A proline in a surface loop lay at the centre of the site on the target, a winged helix DNA-binding domain-containing protein from the PVC group. Three side chains of the starting nanobody converged on it, while polar residues made contacts around them. No binding was measured; every structure was computed, and every outcome was inferred from those models.

Target sequence: MQPLDIQQLDTTVHGPVRLGVLAALQVDGPLNFTTLRKRLKVSDGAIGLHLRKLEDTGYIKSSRAFVGRRPQTKYVLTRQGRKAFHAYLDQMQGLLDAVRGRGRQ

Starting nanobody sequence: EVQLVESGGGVVQPGGSLRLSCAASGFSISDSFMYWYRQAAGIERELIASISTDGITNYVDSVKGRFTISRDNSENTMYLQMNSLRAEDTGLYYCAAYEVDPDDDVYEYWGQGTLVTVSS

Each variant carried several swaps in the binder and was compared with the baseline, the best design up to that point. The swaps fell in the nanobody's three recognition loops, CDR1 to CDR3.

## Variant 1

F33Y + N58W + V100N + D104T spanned all three loops. Binder Phe33 had rested on target Gln26, Asp28, Gly29 and the central Pro30, Val100 on target Val76, and Asp104 on target Thr78 and Arg79; Asn58 made little contact. Predicted binding was greatly reduced. No reliable pose emerged, so the loss could not be traced to a particular contact.

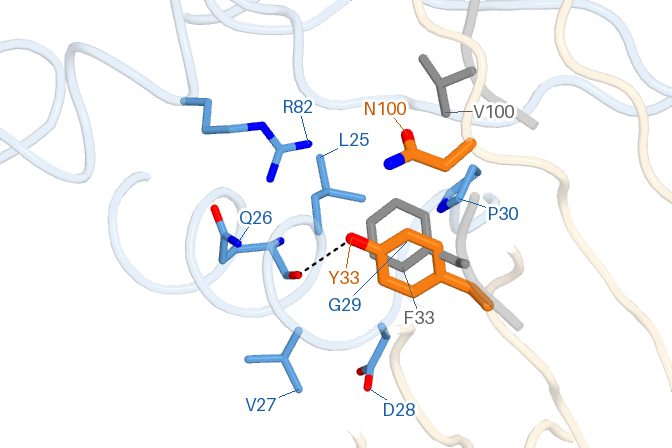
F33Y and V100N with target Leu25 to Pro30 and Arg82, showing old side chains in gray, new ones in orange and target residues in blue. Only one of the repeated predictions is pictured each time, with dashes for its possible hydrogen bonds; the text counts only contacts that most of the models share.

## Variant 2

F33L + Y35L + D103S + D105E altered CDR1 and CDR3. Alongside Phe33, binder Tyr35 had hydrogen-bonded to the backbone of target Asp28, while Asp103 and Asp105 engaged target Lys61. The variant was predicted to bind far more weakly. Its placement was uncertain, but leucine offers neither a flat ring nor a hydroxyl, which may have mattered against this loop.

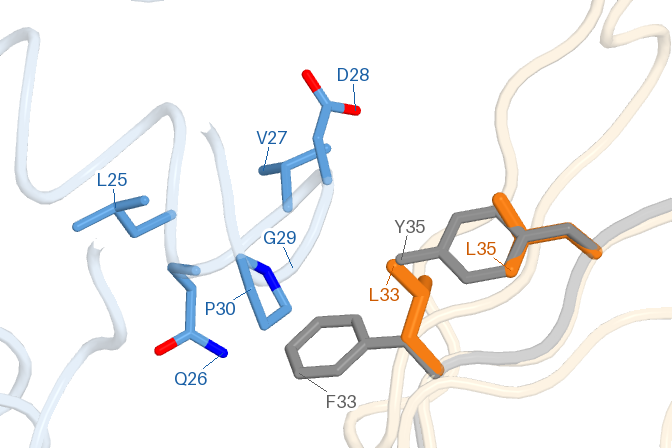
F33L and Y35L, overlaid on the baseline pose, with target Leu25 to Pro30.

## Variant 3

Y98W + V106P + E108H was confined to CDR3. Binder Tyr98 had contacted target Pro30 and Lys74, Val106 had met target Pro30, Ser63 and Val76, and Glu108 had grazed target Arg69. The combination underperformed badly in silico. Without a dependable complex, the contacts offered no explanation.

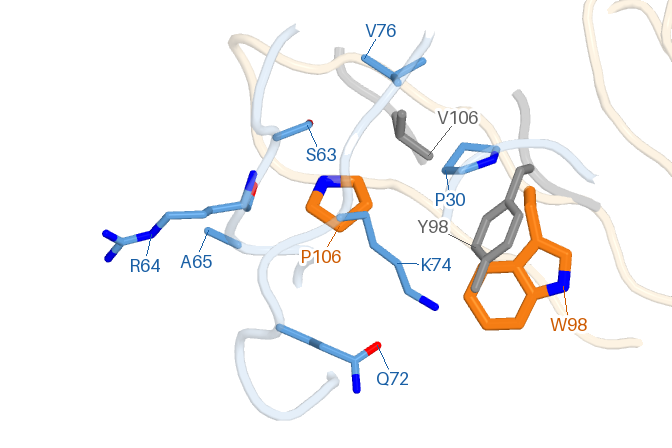
V106P and Y98W, overlaid on the baseline pose, with target Pro30, Ser63, Lys74 and Val76.

## Variant 4

D54K + Y98D + D105S changed binder Asp54 and Asp105, which had formed salt bridges with target Arg82 and Lys61, respectively, and Tyr98, which had hydrogen-bonded to target Lys74. The predicted effect was strongly negative. The pose was unresolved; plausibly, the basic target residues missed their acidic partners, and Pro30 its aromatic cover.

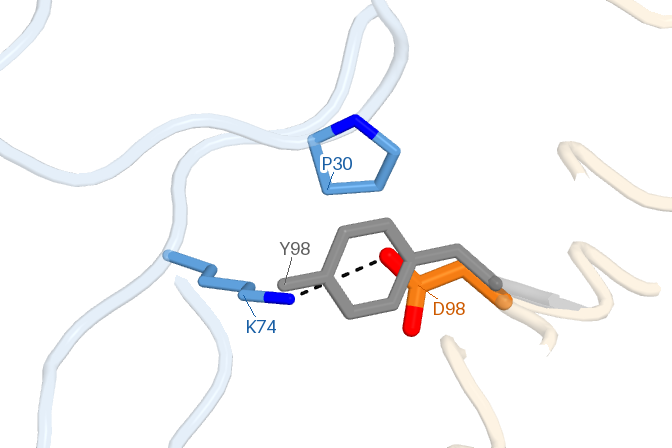
Y98D with target Pro30 and Lys74.

## Variant 5

In F33Y + D105K + Y107H + Y109F, three CDR3 swaps accompanied the change at Phe33. Binder Asp105 had paired with target Lys61, Tyr107 had leaned on target Phe66, and Tyr109 lacked a consistent partner. The set was predicted to be highly deleterious, and no clear binding mode remained. Repulsion between the new lysine and target Lys61 was one possible cause.

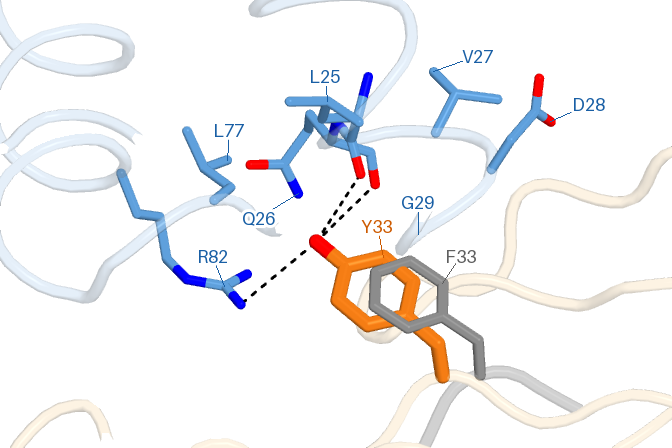
F33Y with target Leu25 to Gly29, Leu77 and Arg82.

## Variant 6

Y98W + V106I + E108Y enlarged two CDR3 residues that had flanked target Pro30 and a third that had skimmed target Arg69. Predicted binding fell sharply. The nanobody could not be placed reliably, leaving crowding by the combined swaps as only a conjecture.

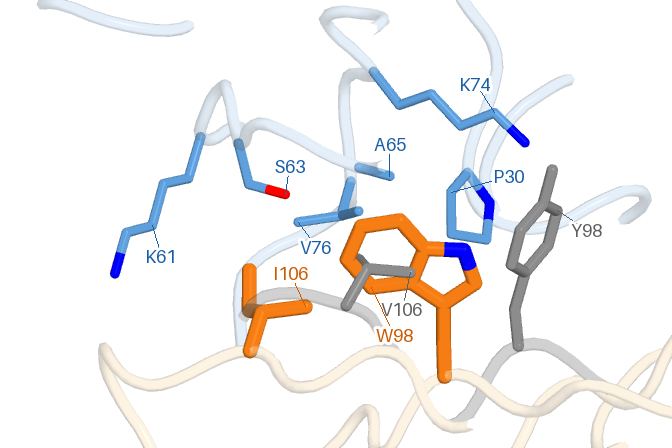
V106I and Y98W with target Pro30, Ser63, Lys74 and Val76.

## Variant 7

D54A + I56M + D104P + E108R replaced three binder acids, along with Ile56, which had sat against target Val27. Asp54 had bonded to target Gln26 and Arg82, and Asp104 to the backbone of target Arg79. Much weaker binding was predicted, with no settled pose. Removing so much negative charge probably suited this arginine-bearing surface poorly.

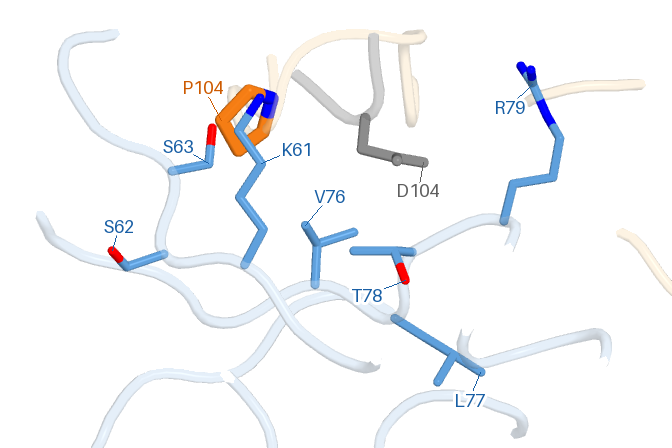
D104P, overlaid on the baseline pose, with target Lys61, Thr78 and Arg79.

## Variant 8

Y35K + S52E + I56M + Y109F chiefly involved binder Tyr35, bonded to target Asp28, and the CDR2 pair Ser52 and Ile56, both against target Val27. The variant underperformed by a wide margin in silico. Its geometry was uncertain, although a charged glutamate would be expected to fit awkwardly beside the nonpolar valine.

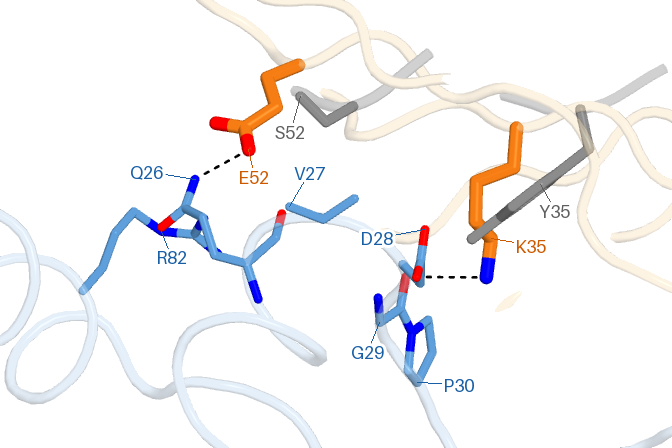
Y35K and S52E with target Gln26 to Pro30 and Arg82.

## Variant 9

F33I + S52G + V100L + Y107N reshaped four binder side chains that had met the target's Pro30 loop, Val27, Val76 and Phe66, respectively. Predicted binding was severely reduced, and no trustworthy complex was obtained. Several simultaneous changes in shape may have spoiled the fit.

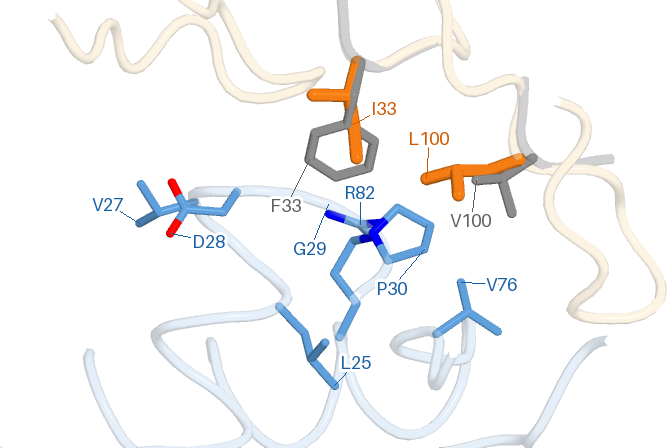
F33I and V100L, overlaid on the baseline pose, with target Val27, Pro30 and Val76.

## Variant 10

V100W + D105N + E108N + Y109L revised CDR3, where Val100 had touched target Val76 and Asp105 had paired with target Lys61; the other two residues were peripheral. The predicted effect was large and negative. No pose was well supported, but excess bulk at position 100 and loss of the charge pair were both candidate causes.

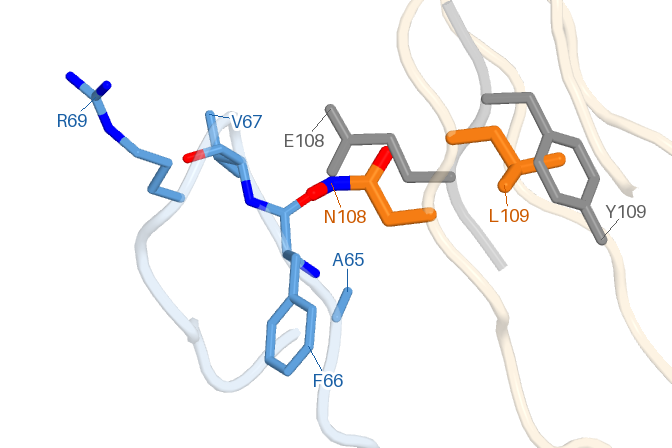
E108N and Y109L with target Ala65, Phe66, Val67 and Arg69.

## Variant 11

Y98T + P102S + D104F + Y107F also lay within CDR3. Binder Tyr98 had covered target Pro30 and Lys74, Pro102 and Asp104 had adjoined target Arg79, and Tyr107 had met target Phe66. These swaps were predicted to be strongly deleterious. The interface could not be defined, though losing the ring at 98 and the hydrogen-bond acceptor at 104 may have contributed.

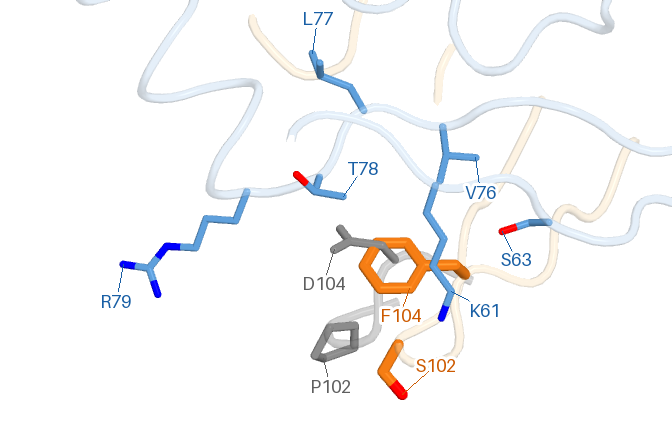
D104F and P102S with target Lys61, Thr78 and Arg79.

## Variant 12

D54G + V106I + E108Y exchanged the binder's partner for target Gln26 and Arg82, its valine against target Pro30 and Val76, and the marginal Glu108. The variant was predicted to bind much more weakly and lacked a convincing pose. Glycine cannot maintain a salt bridge, which may explain part of the loss.

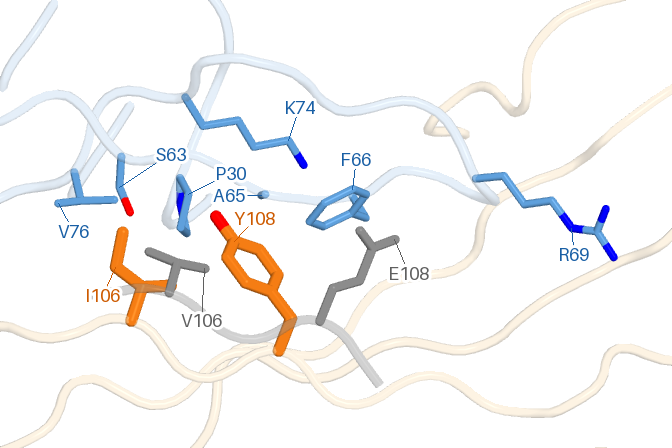
V106I and E108Y with target Pro30, Phe66, Arg69 and Val76.

## Variant 13

T53I + D54E + P102E altered binder Asp54, bonded to target Gln26 and Arg82, together with Thr53 and Pro102, which had only brushed target Arg82 and Arg79, respectively. Predicted binding was improved, and all three swaps entered the baseline.

Binder Glu54 kept the salt bridge and traded the Gln26 bond for packing and a hydrogen bond with target His86. Ile53 and Glu102 remained marginal. Elsewhere, binder Tyr107 left target Phe66, and framework Arg45 no longer sat near the like-charged target Arg69. Glutamate's extra methylene probably let it reach two residues on successive helical turns, although its contribution was not isolated.

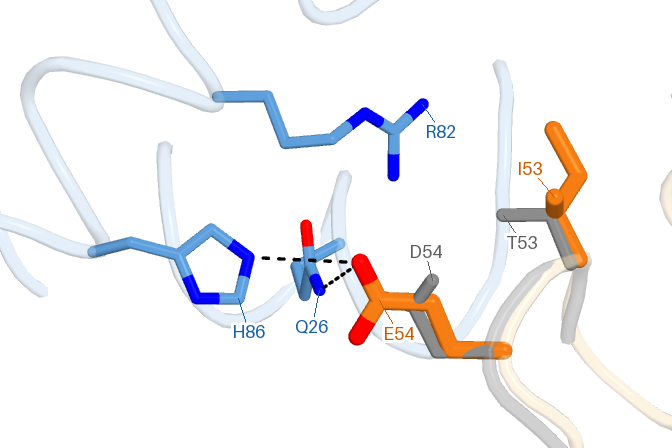
D54E and T53I with target Gln26, Arg82 and His86.

## Variant 14

F33D + V100I + D104Y changed the binder's ring on the target Pro30 loop, its valine on target Val76 and its acid beside target Thr78 and Arg79. The variant greatly underperformed the new baseline in silico. No credible pose was found; an aspartate at 33 would probably sacrifice packing while bringing negative charge close to target Asp28.

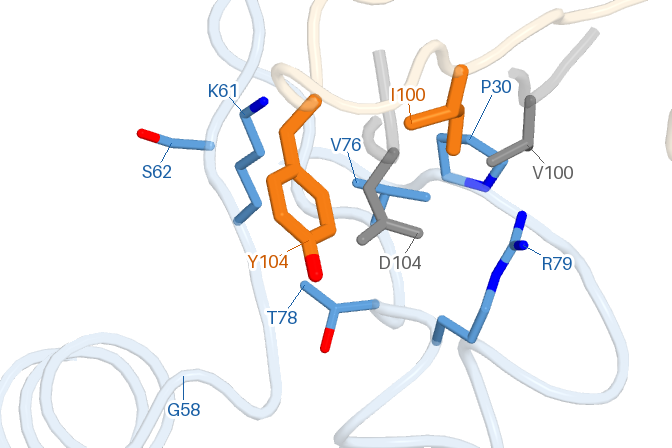
D104Y and V100I, overlaid on the baseline pose, with target Val76, Thr78 and Arg79.

## Variant 15

N58K + Y98W + D101L + E108H spanned CDR2 and CDR3. In this baseline, binder Asn58 had hydrogen-bonded to target Asp28, and Tyr98 to target Lys74 while resting on Pro30. Asp101 and Glu108 had scarcely reached target Arg79 and Ala65. The variant was predicted to bind more tightly and became the baseline.

Binder Lys58 formed a salt bridge with target Asp28 and lay against Val27, despite approaching the positive Arg39. Trp98 lost the hydrogen bond but spread over target Pro30, Ala65, Val67 and Lys74, with His108 also meeting Val67. Leu101 stayed peripheral, and binder Val100 lost contact with target Val76. Broader packing and the new charge pair plausibly outweighed the losses. Y98W had also featured in variants 3 and 6, so its value appeared to depend on the surrounding sequence.

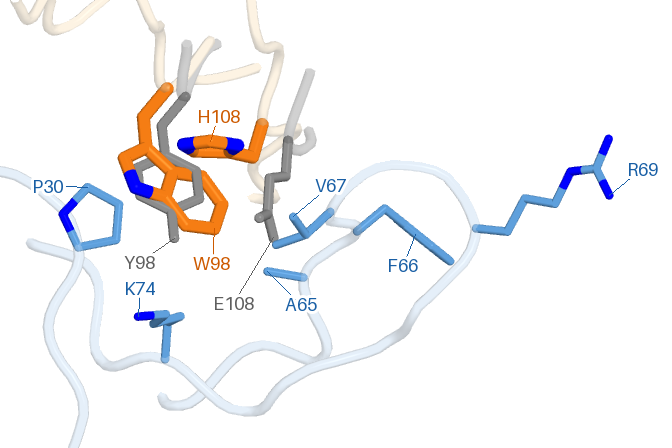
Y98W and E108H with target Pro30, Ala65, Val67 and Lys74.

## Variant 16

F33L + Y35M + E102G + D104Q replaced both CDR1 rings at the target's Asp28 to Pro30 stretch and two CDR3 acids. Binder Glu102 had bonded through its backbone to target Arg79, whose own backbone held Asp104. Predicted binding was reduced drastically, with the pose left in doubt. As in variant 2, aliphatic side chains may have been poor substitutes for the aromatic pair.

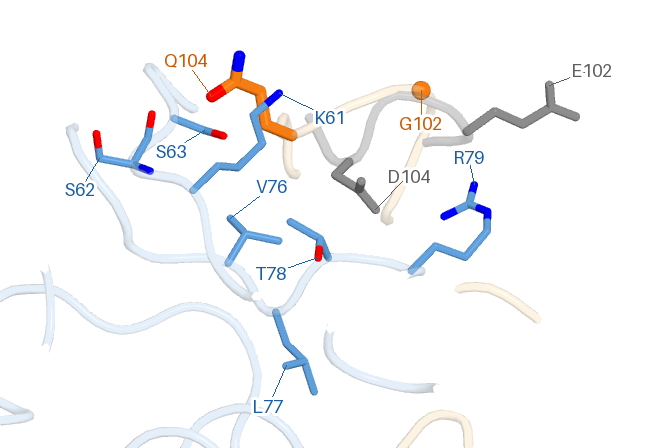
D104Q and E102G, overlaid on the baseline pose, with target Lys61, Thr78 and Arg79.

## Variant 17

E54N + I56D + K58W + V106W centred on CDR2. Binder Glu54 had bonded to target Gln26 and His86, Ile56 and Lys58 had shared target Val27, Lys58 had paired with target Asp28, and Val106 had touched target Pro30 and Val76. The predicted effect was heavily negative. New contacts could not be assigned, but the lost salt bridge, a charge beside Val27 and added bulk were all possible liabilities.

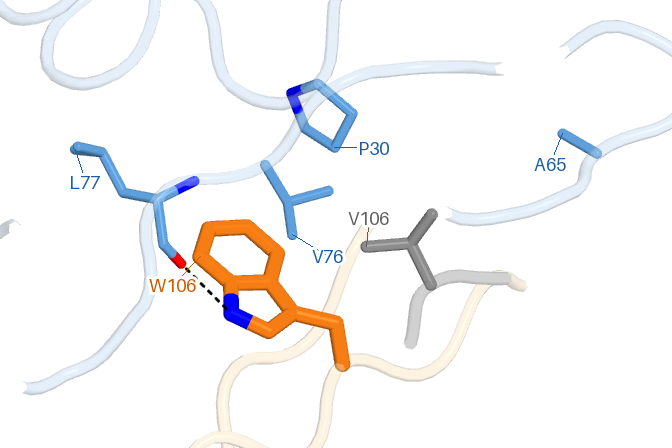
V106W with target Pro30, Ala65, Val76 and Leu77.

## Variant 18

F33Y + L101D + V106P restored the original residue at 101, where leucine had grazed target Arg79. Binder Phe33 had covered target Gln26 and Asp28 to Pro30, and Val106 had met target Pro30 and Val76. The combination was predicted to be beneficial and was carried forward.

Binder Tyr33 stayed on target Gly29 and Pro30 and gained a hydrogen bond to the Leu25 backbone. Pro106 settled against target Ser63 and Val76, and the Asp101 backbone bonded to target Arg79. Binder Ile56, Val100 and Asp105 gained contacts with target Gln26, Val76 and Ser63, respectively. The hydroxyl may have anchored CDR1 while proline stiffened CDR3, but variants 1, 3 and 5 showed that neither swap guaranteed a predicted gain.

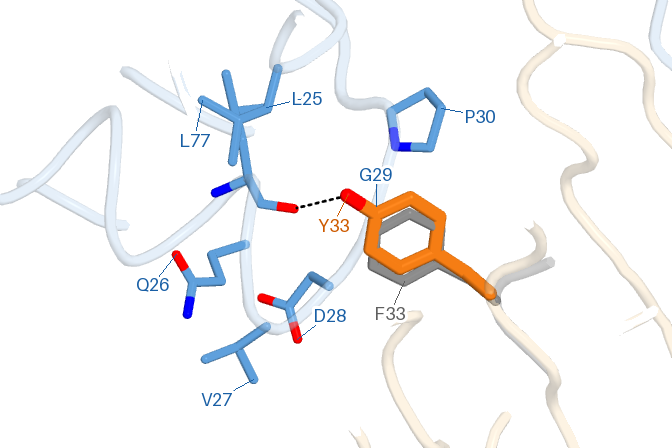
F33Y with target Leu25 to Pro30 and Leu77.

## Variant 19

I56F + W98N + V100Q changed three hydrophobic binder residues. Ile56 had lain on target Gln26 and Val27, Trp98 across target Pro30, Ala65, Val67 and Lys74, and Val100 on target Val76. The variant was predicted to bind far more weakly, and the baseline was retained.

Binder Asn98 kept only target Pro30, and Phe56 hardly reached target Gln26. Gln100 stayed on target Val76 and bonded to the Leu77 backbone. Tyr33 added bonds to target Gln26 and Arg82, while Asp105 lost its bond to target Ser63. The extra hydrogen bonds apparently could not compensate for the lost nonpolar packing.

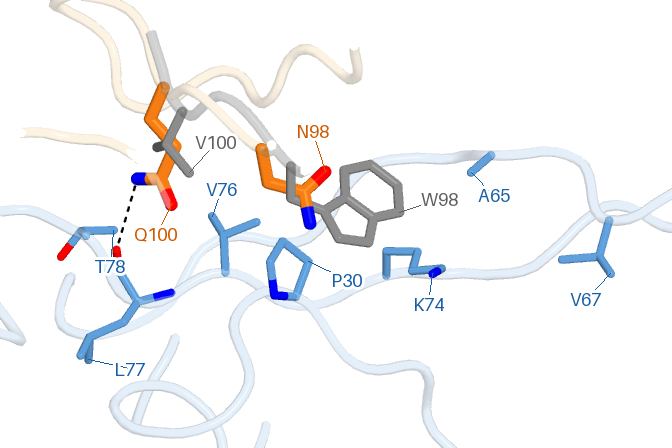
V100Q and W98N with target Pro30, Ala65, Val67, Lys74, Val76 and Leu77.

## The final design and the site's preferences

Variant 18 was the best overall and far outperformed the starting nanobody in silico. It carried F33Y + T53I + D54E + N58K + Y98W + P102E + V106P + E108H.

Final sequence: EVQLVESGGGVVQPGGSLRLSCAASGFSISDSYMYWYRQAAGIERELIASISIEGITKYVDSVKGRFTISRDNSENTMYLQMNSLRAEDTGLYYCAAWEVDEDDDPYHYWGQGTLVTVSS

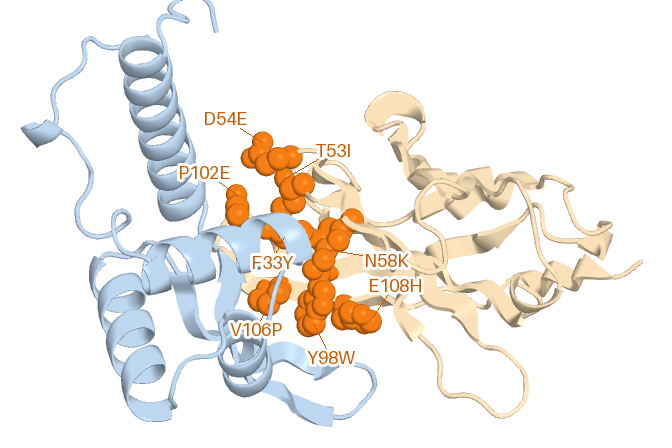
The final complex, with the target in pale blue, the binder in pale orange and side chains that differ from the start as orange spheres.

The predictions favored an aromatic centre around target Pro30: tyrosines at binder positions 33 and 35 to bond with the target backbone, and tryptophan at 98 to extend onto the strands. Compact side chains completed the packing, with Ser52 and Ile56 on target Val27, and Val100 and Pro106 on target Val76. Around this centre they favored complementary charges: Glu54 for target Arg82 and His86, Lys58 for target Asp28, and Asp104 and Asp105 for target Arg79 and Lys61.

These preferences were inferred from combinations, and context mattered, since all three swaps of variant 3 reappeared in the final design. Within that limit, the predictions argued against removing the rings at 33, 35 or 98, placing acids at 52 or 56, and neutralizing or reversing the charges at 54, 104 and 105.